The starting design is a 123-residue nanobody set against a helix-turn-helix domain-containing protein from Actinomycetes, possibly a single domain of it.

Target: MVHRVQVRAIDNDERNRLLRIVRRSSGSVVTWRRAQMVLLSAQGMGVPEIAKVTFTSPDRVRDVLHDFNADGFDSLKPKYQAGGHRSSACLSGSRSRRSR

Starting design: QVQLVETGGGLVQAGGSLRLSCVASGGGFRLVATGWFRQAPGKERDFVAGILDLLGLTYYQDSVKGRFTISRDNAKNTVYLQMNSLKPEDTAVYYCKAYYRRLSSGGTLGEVWGRGTLVTVSS

Structure prediction before any mutation:
């Protein structure tokens, strides 16, 4: 299925770094959720299943995987609007953005 | 087939606590993820909290973070939602949803909703 979004191949160092992020008791909820999605994709789970088990939308999952493939670990951090309400950094499971 | 039953709803004063339970039954399955959702009158069903069994991780809607705790008891196939510091805006029907894999069907992801339990928080 060549049209499916998946995380690129990641090595063991990247996998271990993702595991550290998801195990932290503190830090950004946005970073934590994004790392979960990337790690699930690296384990072979497709976007529809990731969206279901993380209780979010497929569009959000695709955005996270695309951004990680392009920008690596920097993509996991909240963007510049993190100080505002539009950041979606607190992933409530709803998407108010339309950028599809 | 896999069934979910929620219990623990009721009427409680603002500032009070309730513990909801979601019991999964039906034999021959493994839970993958379980979540709590709620639907207030006139609103859509909204996510509240989830637990991902594969990674042992939990996450919460911002409005409940610090007040609600999701947990599980794998021996009982039960997921709990401990709701503390309840507010009138938490009034809703609370639904449990689970994603699971049948041991016999080799990885097809199943999904099931519970029937819901009413939580009313009075001022």
């Amino acid at each position: 299925m060549v049209h499916r979004v998946q995380v690129r191949a990641i090595d063991n160092d990247e996998r271990n770094r993702l595991l550290r992020i998801v195990r932290r008791s503190s830090g950004s909820v946005v970073t934590w959720r994004r790392a979960q999605m990337v790690l699930l994709s690296a384990q072979g789970m497709g976007v529809p299943e990731i969206a279901k088990v993380t209780f979010t939308s497929p569009d959000r999952v695709r955005d996270v995987l695309h951004d990680f493939n392009a920008d690596g670990f920097d993509s996991l951090k909240p963007k510049y609007q993190a100080g505002g309400h539009r950041s979606s950094a607190c992933l409530s499971g709803s998407r108010s953005r339309r950028s599809r | 087939q896999v069934q979910l039953v929620e219990t623990g709803g009721g009427l409680v004063q603002a500032g009070g606590s309730l513990r909801l339970s979601c019991v999964a039954s039906g034999g021959g399955f493994r839970l993958v993820a379980t979540g709590w959702f709620r639907q207030a009158p006139g609103k859509e069903r909204d996510f509240v909290a989830g637990i991902l069994d594969l990674l042992g991780l939990t996450y919460y809607q911002d409005s409940v973070k610090g007040r609600f705790t999701i947990s599980r008891d794998n021996a009982k196939n039960t997921v709990y939602l401990q709701m503390n510091s309840l507010k009138p805006e938490d009034t809703a029907v609370y639904y449990c949803k689970a994603y699971y894999r049948r041991l016999s069907s080799g990885g097809t992801l199943g999904e099931v909703w519970g029937r819901g339990t009413l939580v009313t928080v009075s001022s």

All structures and binding effects here are model predictions, and experiments might show otherwise. Numbering runs sequentially along each chain, with no antibody scheme.

The binder's CDR1 residues V32 and A33 rest on target V53, while its A33 and framework residues F37 and F47 gather around F55, in a target loop. CDR2 lies along the target's helices, from V22 and W32 to L40 and V53. In CDR3, Y99 and L109 add packing, and R101 and E111 form salt bridges with target E49 and K52, respectively. Each variant is compared with the template, the best design so far. Substitutions always refer to the binder.

In CDR2, L57 packs against target V22, W32 and Q36, and Y59 against target R33, T54 and F55. Hypothetically, would L57G+Y59R make this binder worse at binding the target or better?

Prediction: Better, and this becomes the template. G57 only grazes target W32 and Q36. R59 lies against target R33 and F55, despite sharing a positive charge with R33, and hydrogen-bonds to the F55 backbone. Either that bond or a more compact, flexible loop could account for the gain.

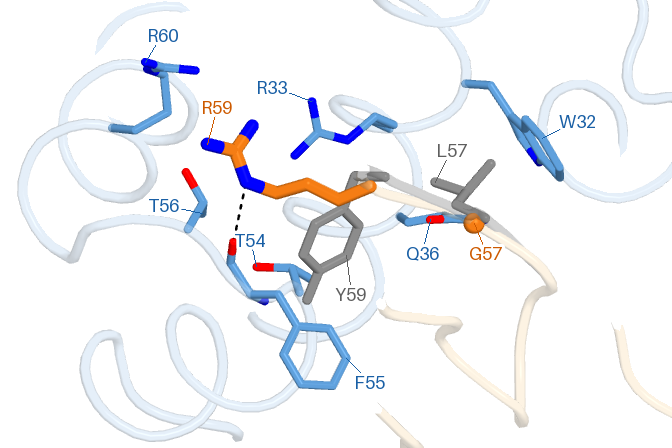
L57G+Y59R near target W32, R33, Q36 and F55, with old side chains gray, new ones orange and target residues blue. In every panel, a dashed line is a polar contact in that particular model; the text goes by what most predictions agree on, which may be fewer bonds.

Binder R59 now sits by target R33 and bonds to the target's F55 backbone. Does binding get worse or better with the reversal R59Y?

Prediction: Most likely neither, so R59 stays. Tyrosine packs against target R33, T54 and F55 and hydrogen-bonds to Q36. Since either residue serves, the preceding gain probably comes from L57G.

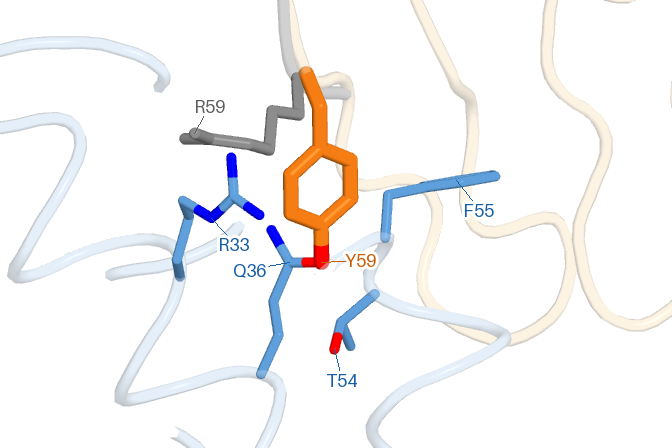
R59Y beside target R33, Q36, T54 and F55.

E111 in CDR3 forms a salt bridge with target K52. Does binding survive E111K intact?

Prediction: No, it weakens, and E111 is kept. Lysine finds no lasting contact with the target. The likely cost is the salt bridge, since a positive side chain cannot pair with another lysine.

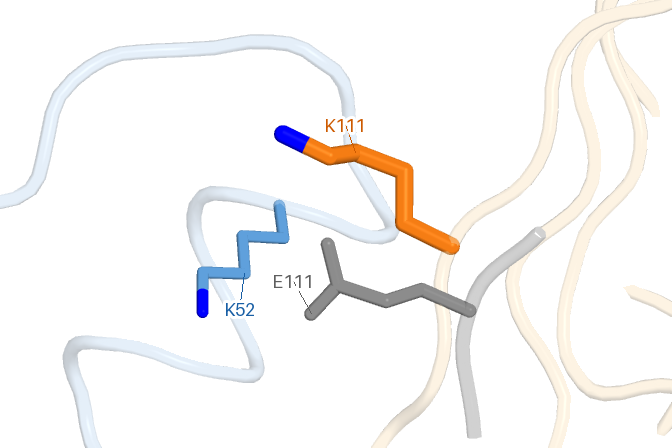
E111K and target K52.

G56 in CDR2 brushes target W32 and Q36. After G56H, how well does this binder bind?

Prediction: Probably about as well as before, leaving the template unchanged. Histidine settles against nothing on the target, so the position seems to have room for the ring but no use for it.

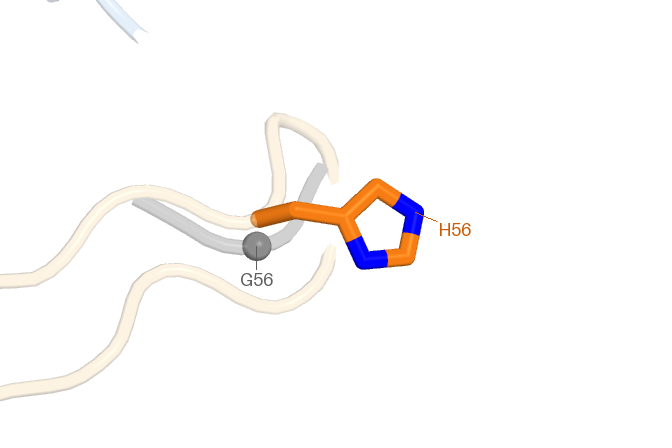
G56H, with no target residue near enough to draw.

In CDR2, G50 lightly touches target F55, and T58 grazes target R33. For G50M+T58A, which way does binding move, if at all?

Prediction: Downward, and the variant is dropped. It has no reliable placement on the target, so new contacts cannot be read. Methionine may crowd the space for target F55, though losing the threonine could also matter.

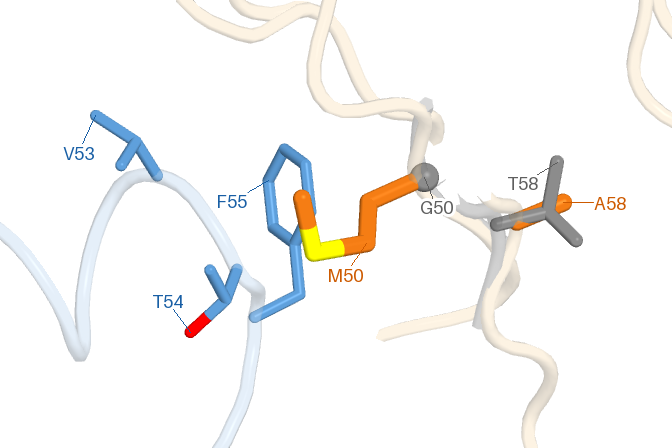
G50M+T58A laid onto the template's pose, with target V53, T54 and F55.

L52 in CDR2 rests on target Q36 and V53. In CDR3, Y99 meets target K52 and V53, and L109 meets target E49 and V53. Quick sanity check on L52E+Y99F+L109Y: gain, loss, or wash?

Prediction: A large loss, so none is kept. The binder's position becomes uncertain. Burying a glutamate beside target V53 could be costly, as could a bulkier ring at 109, but the effects cannot be separated.

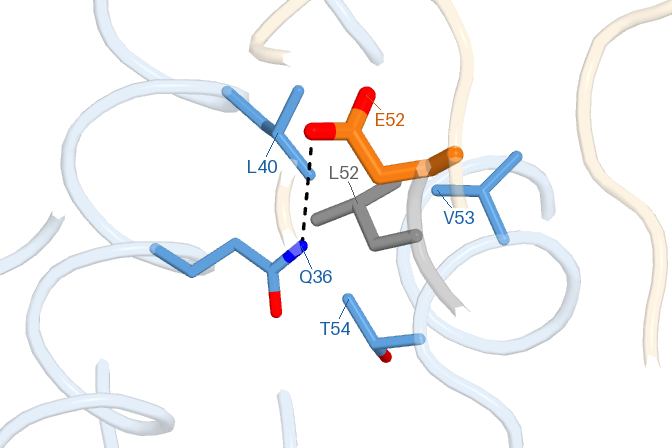
L52E with target Q36, L40, V53 and T54.

Binder G50 skims target F55, G57 skims target W32 and Q36, and L109 leans on target E49 and V53. Would G50K+G57A+L109M make binding worse or better?

Prediction: Much worse, and the template stands. No dependable pose emerges. Both variants that give position 50 a long side chain fare badly, which suggests limited space there, although each carries other substitutions.

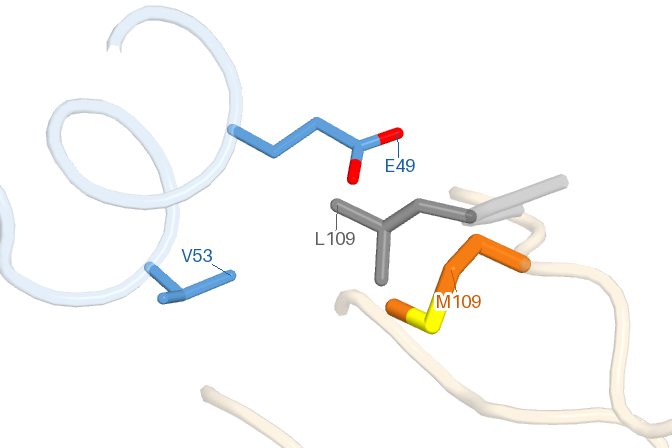
L109M laid onto the template's pose, beside target E49 and V53.

In CDR2, I51 has only slight contact with target F55, as G57 does with target W32 and Q36. Can you tell me whether binding gets worse or better with I51L+G57E?

Prediction: Worse, most likely, so neither is retained. The way this variant docks is unresolved. Position 57 may need glycine's small size or backbone freedom, though reshaping residue 51 could also disturb the loop.

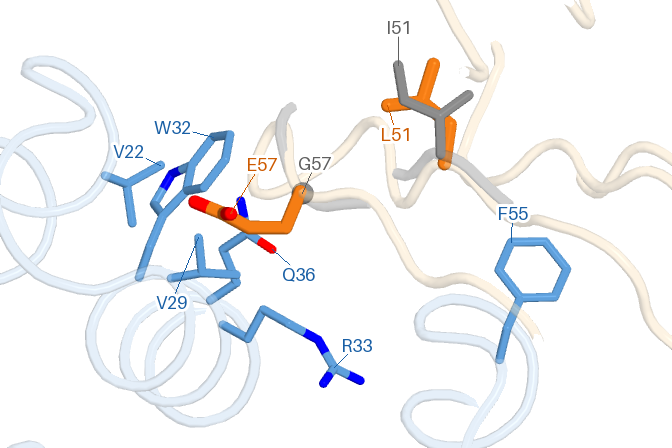
I51L+G57E laid onto the template's pose, near target W32, R33, Q36 and F55.

L55 in CDR2 lies against target V22, Q36 and L40. Does binding come through L55Y intact?

Prediction: Yes, and it improves, giving a new template. Tyrosine keeps those contacts, reaches target L39 and hydrogen-bonds to target Q43. A broad ring tipped with a hydroxyl appears well suited to this hydrophobic patch with a polar rim.

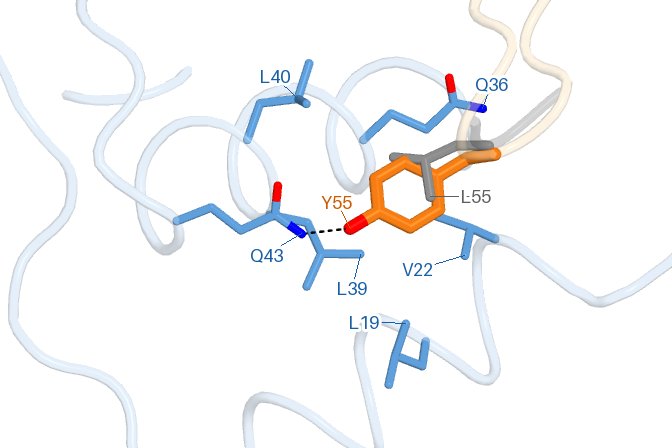
L55Y among target L19, V22, Q36, L39, L40 and Q43.

L54 in CDR2 just reaches target L40 and Q43, while Y99 in CDR3 packs against target K52, V53 and F55. How well does the binder bind after L54I+Y99R?

Prediction: Probably far less well, and both are discarded. The complex has no trustworthy arrangement. Arginine at 99 would replace an aromatic ring with a positive charge near target K52, a plausible cause, though isoleucine's branching at 54 may contribute.

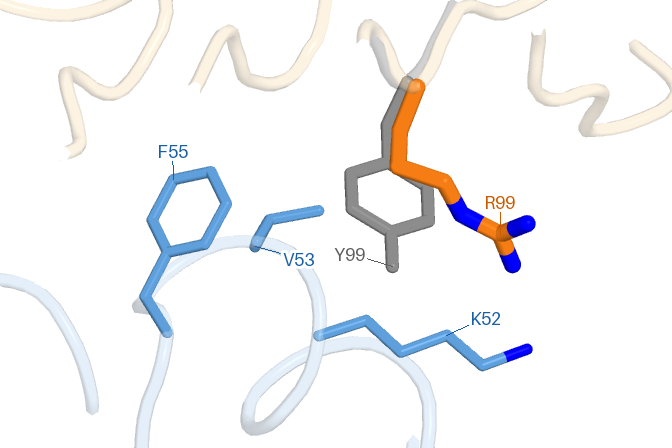
Y99R laid onto the template's pose, with target K52, V53 and F55.

Binder L52 sits on target Q36 and V53, L54 grazes target L40 and Q43, and G110 in CDR3 has no stable contact. What is the direction of any change in binding with L52N+L54F+G110N?

Prediction: Upward, and all three enter the template. N52 hydrogen-bonds to target Q36 and the V53 backbone. F54 covers target L40, M45 and V53, and its own backbone bonds to Q36. N110 stays off the interface. Binder Y55 gives up packing on target Q36 and L40, and Y99 on target V53. The new bonds and aromatic packing probably outweigh those losses, but no single substitution can take the credit.

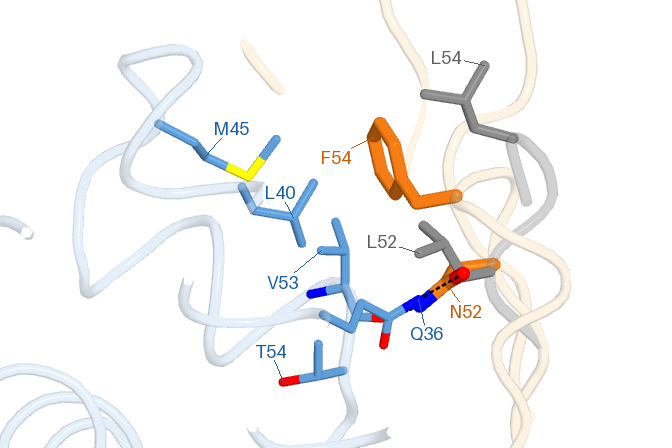
L52N+L54F against target Q36, L40, M45 and V53.

V32 in CDR1 touches target V53. Binder Y55 spans target L19, V22 and L39 and bonds to Q43, while R59 lies on target R33 and F55. V32F+Y55V+R59V: gain, loss, or wash?

Prediction: A heavy loss, leaving the template as it is. F32 meets target M45 instead, V55 retains only target V22, and V59 only target R33. Binder N52 and F54 lose their bonds to target Q36, and F54 leaves target V53. The valines seem too short, and the larger F32 may displace CDR2.

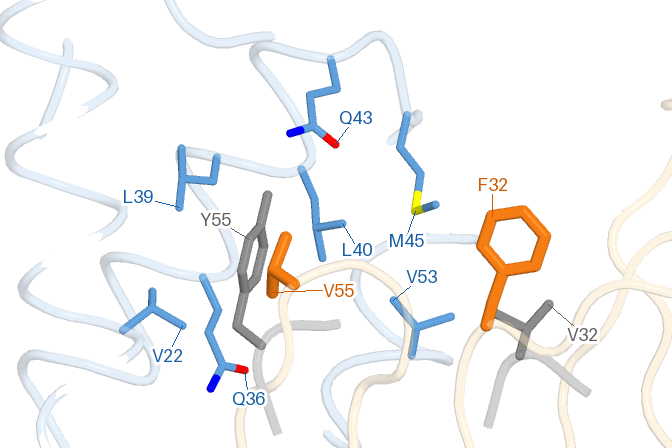
V32F+Y55V near target V22, L39, Q43, M45 and V53.

Binder F54 covers target L40, M45 and V53, R59 bonds to the target's F55 backbone, and G107 in CDR3 holds no contact. Hypothetically, would F54L+R59H+G107S weaken or strengthen binding?

Prediction: Weaken it, so the variant is set aside. L54 keeps target L40 and V53 but loses M45 and the backbone bond to Q36. H59 packs against target W32, R33, T54 and F55 and bonds to R33 and Q36, while S107 stays clear. With histidine so well connected, losing the ring at 54 is the likelier cause, though untested alone.

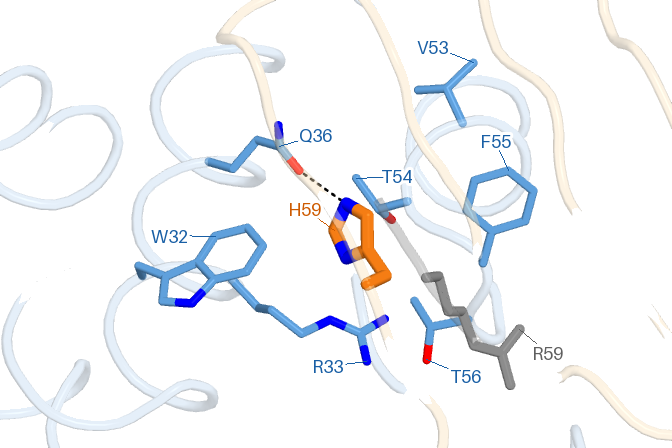
R59H beside target W32, R33, Q36, T54 and F55.

G35 in CDR1 only skims target F55, and the binder's Y55 hydroxyl bonds to target Q43. Does binding get worse or better with G35K+Y55F?

Prediction: Much worse, most likely, and neither is kept. K35 bonds to the target's K52 backbone and presses on target F55, which loses contact with binder A33, F37 and F47. The new phenylalanine packs on target V22, Q36 and L39 but cannot bond to Q43. Lysine probably intrudes on the pocket for target F55, and the missing hydroxyl may add to the damage.

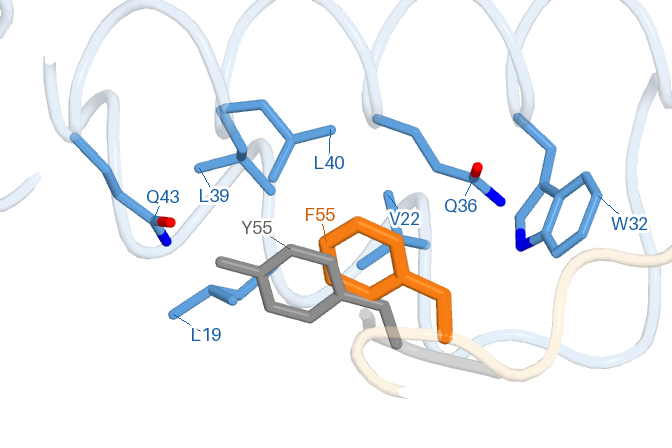
Y55F among target L19, V22, Q36, L39 and Q43.

Binder G35 sits at the edge of target F55, and L109 rests on target E49 and K52. Does binding survive G35N+L109Y intact?

Prediction: No, it weakens sharply, and the template holds. The variant cannot be placed with confidence. Each position has now been enlarged in two unsuccessful variants, hinting at tight space without showing which is responsible.

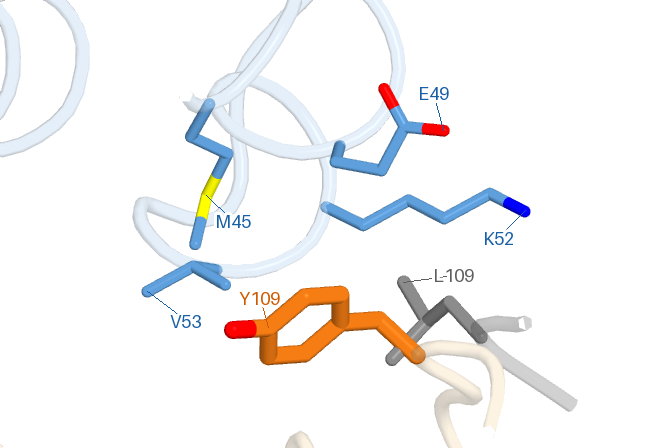
L109Y near target M45, E49, K52 and V53.

R102 in CDR3 makes no sustained contact with the target. After R102L, how well does this binder bind?

Prediction: Probably about as well as before, so R102 remains. Leucine is equally detached, which may be why removing the charge matters so little.

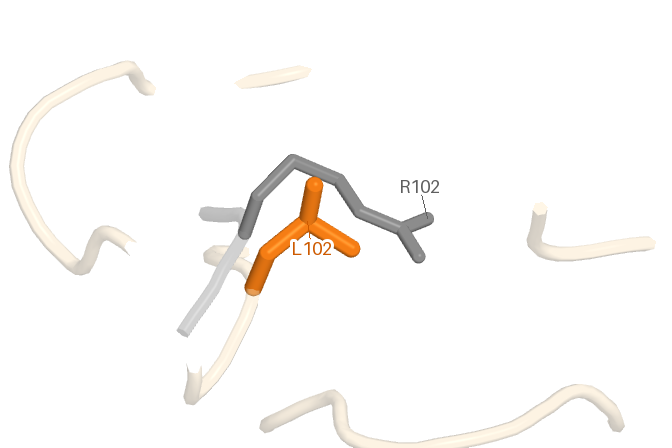
R102L, with no target residue within drawing range.

Binder R59 lies against target R33 and F55, and Y99 against target K52 and F55. Which way, if any, does R59K+Y99F move binding?

Prediction: No directional change, and the template is retained. K59 preserves the packing and the bond to the target's F55 backbone. F99 keeps tyrosine's contacts, although binder F37 slips off target F55. The hydroxyl at 99 appears dispensable, which points to L52E or L109Y in the earlier variant containing Y99F.

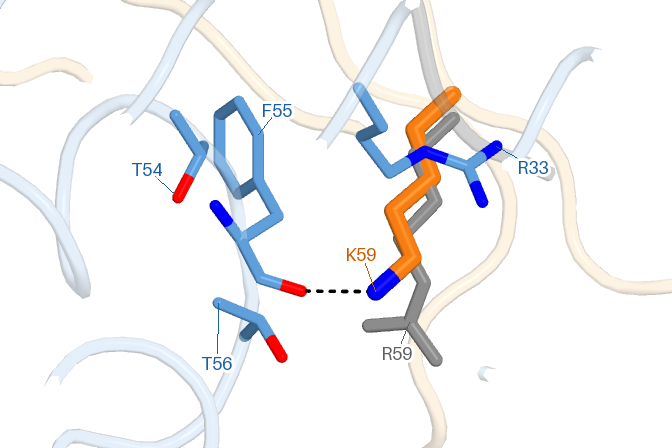
R59K with target R33, T54, F55 and T56.

The best design overall carries L52N+L54F+L55Y+L57G+Y59R+G110N. It is predicted to bind far better than the starting design, with moderate confidence in its modelled interface.

Final design: QVQLVETGGGLVQAGGSLRLSCVASGGGFRLVATGWFRQAPGKERDFVAGINDFYGGTRYQDSVKGRFTISRDNAKNTVYLQMNSLKPEDTAVYYCKAYYRRLSSGGTLNEVWGRGTLVTVSS

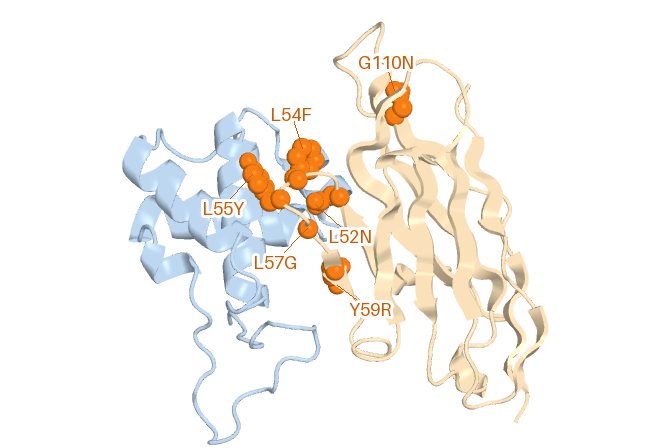
The whole final complex, with the target pale blue, the binder pale orange and side chains that differ from the start as orange spheres.

What does this target want from a binder? The predictions favor aromatic CDR2 residues on its helices: tyrosine at 55, covering target L19, V22 and L39 and bonding to Q43, and phenylalanine at 54, over target L40, M45 and V53. The latter comes paired with a small polar residue, N52, that bonds to target Q36 and the V53 backbone. Glycine is favored at 57, while 59 accepts arginine, tyrosine or lysine.

They also favor an open pocket for target F55, lined by binder A33, F37, F47 and an aromatic residue at 99, with glycines left at 35 and 50. In CDR3, E111 should stay acidic opposite target K52. Binder R101 pairs with target E49 throughout the retained designs' endpoints, start and final, but is never varied.

The clearest thing to avoid is a positive charge at 111. Larger residues at 32, 35, 50 and 109, a charge at 52 or 99, and smaller residues at 54 or 55 also look unfavorable, though that evidence comes only from combined substitutions.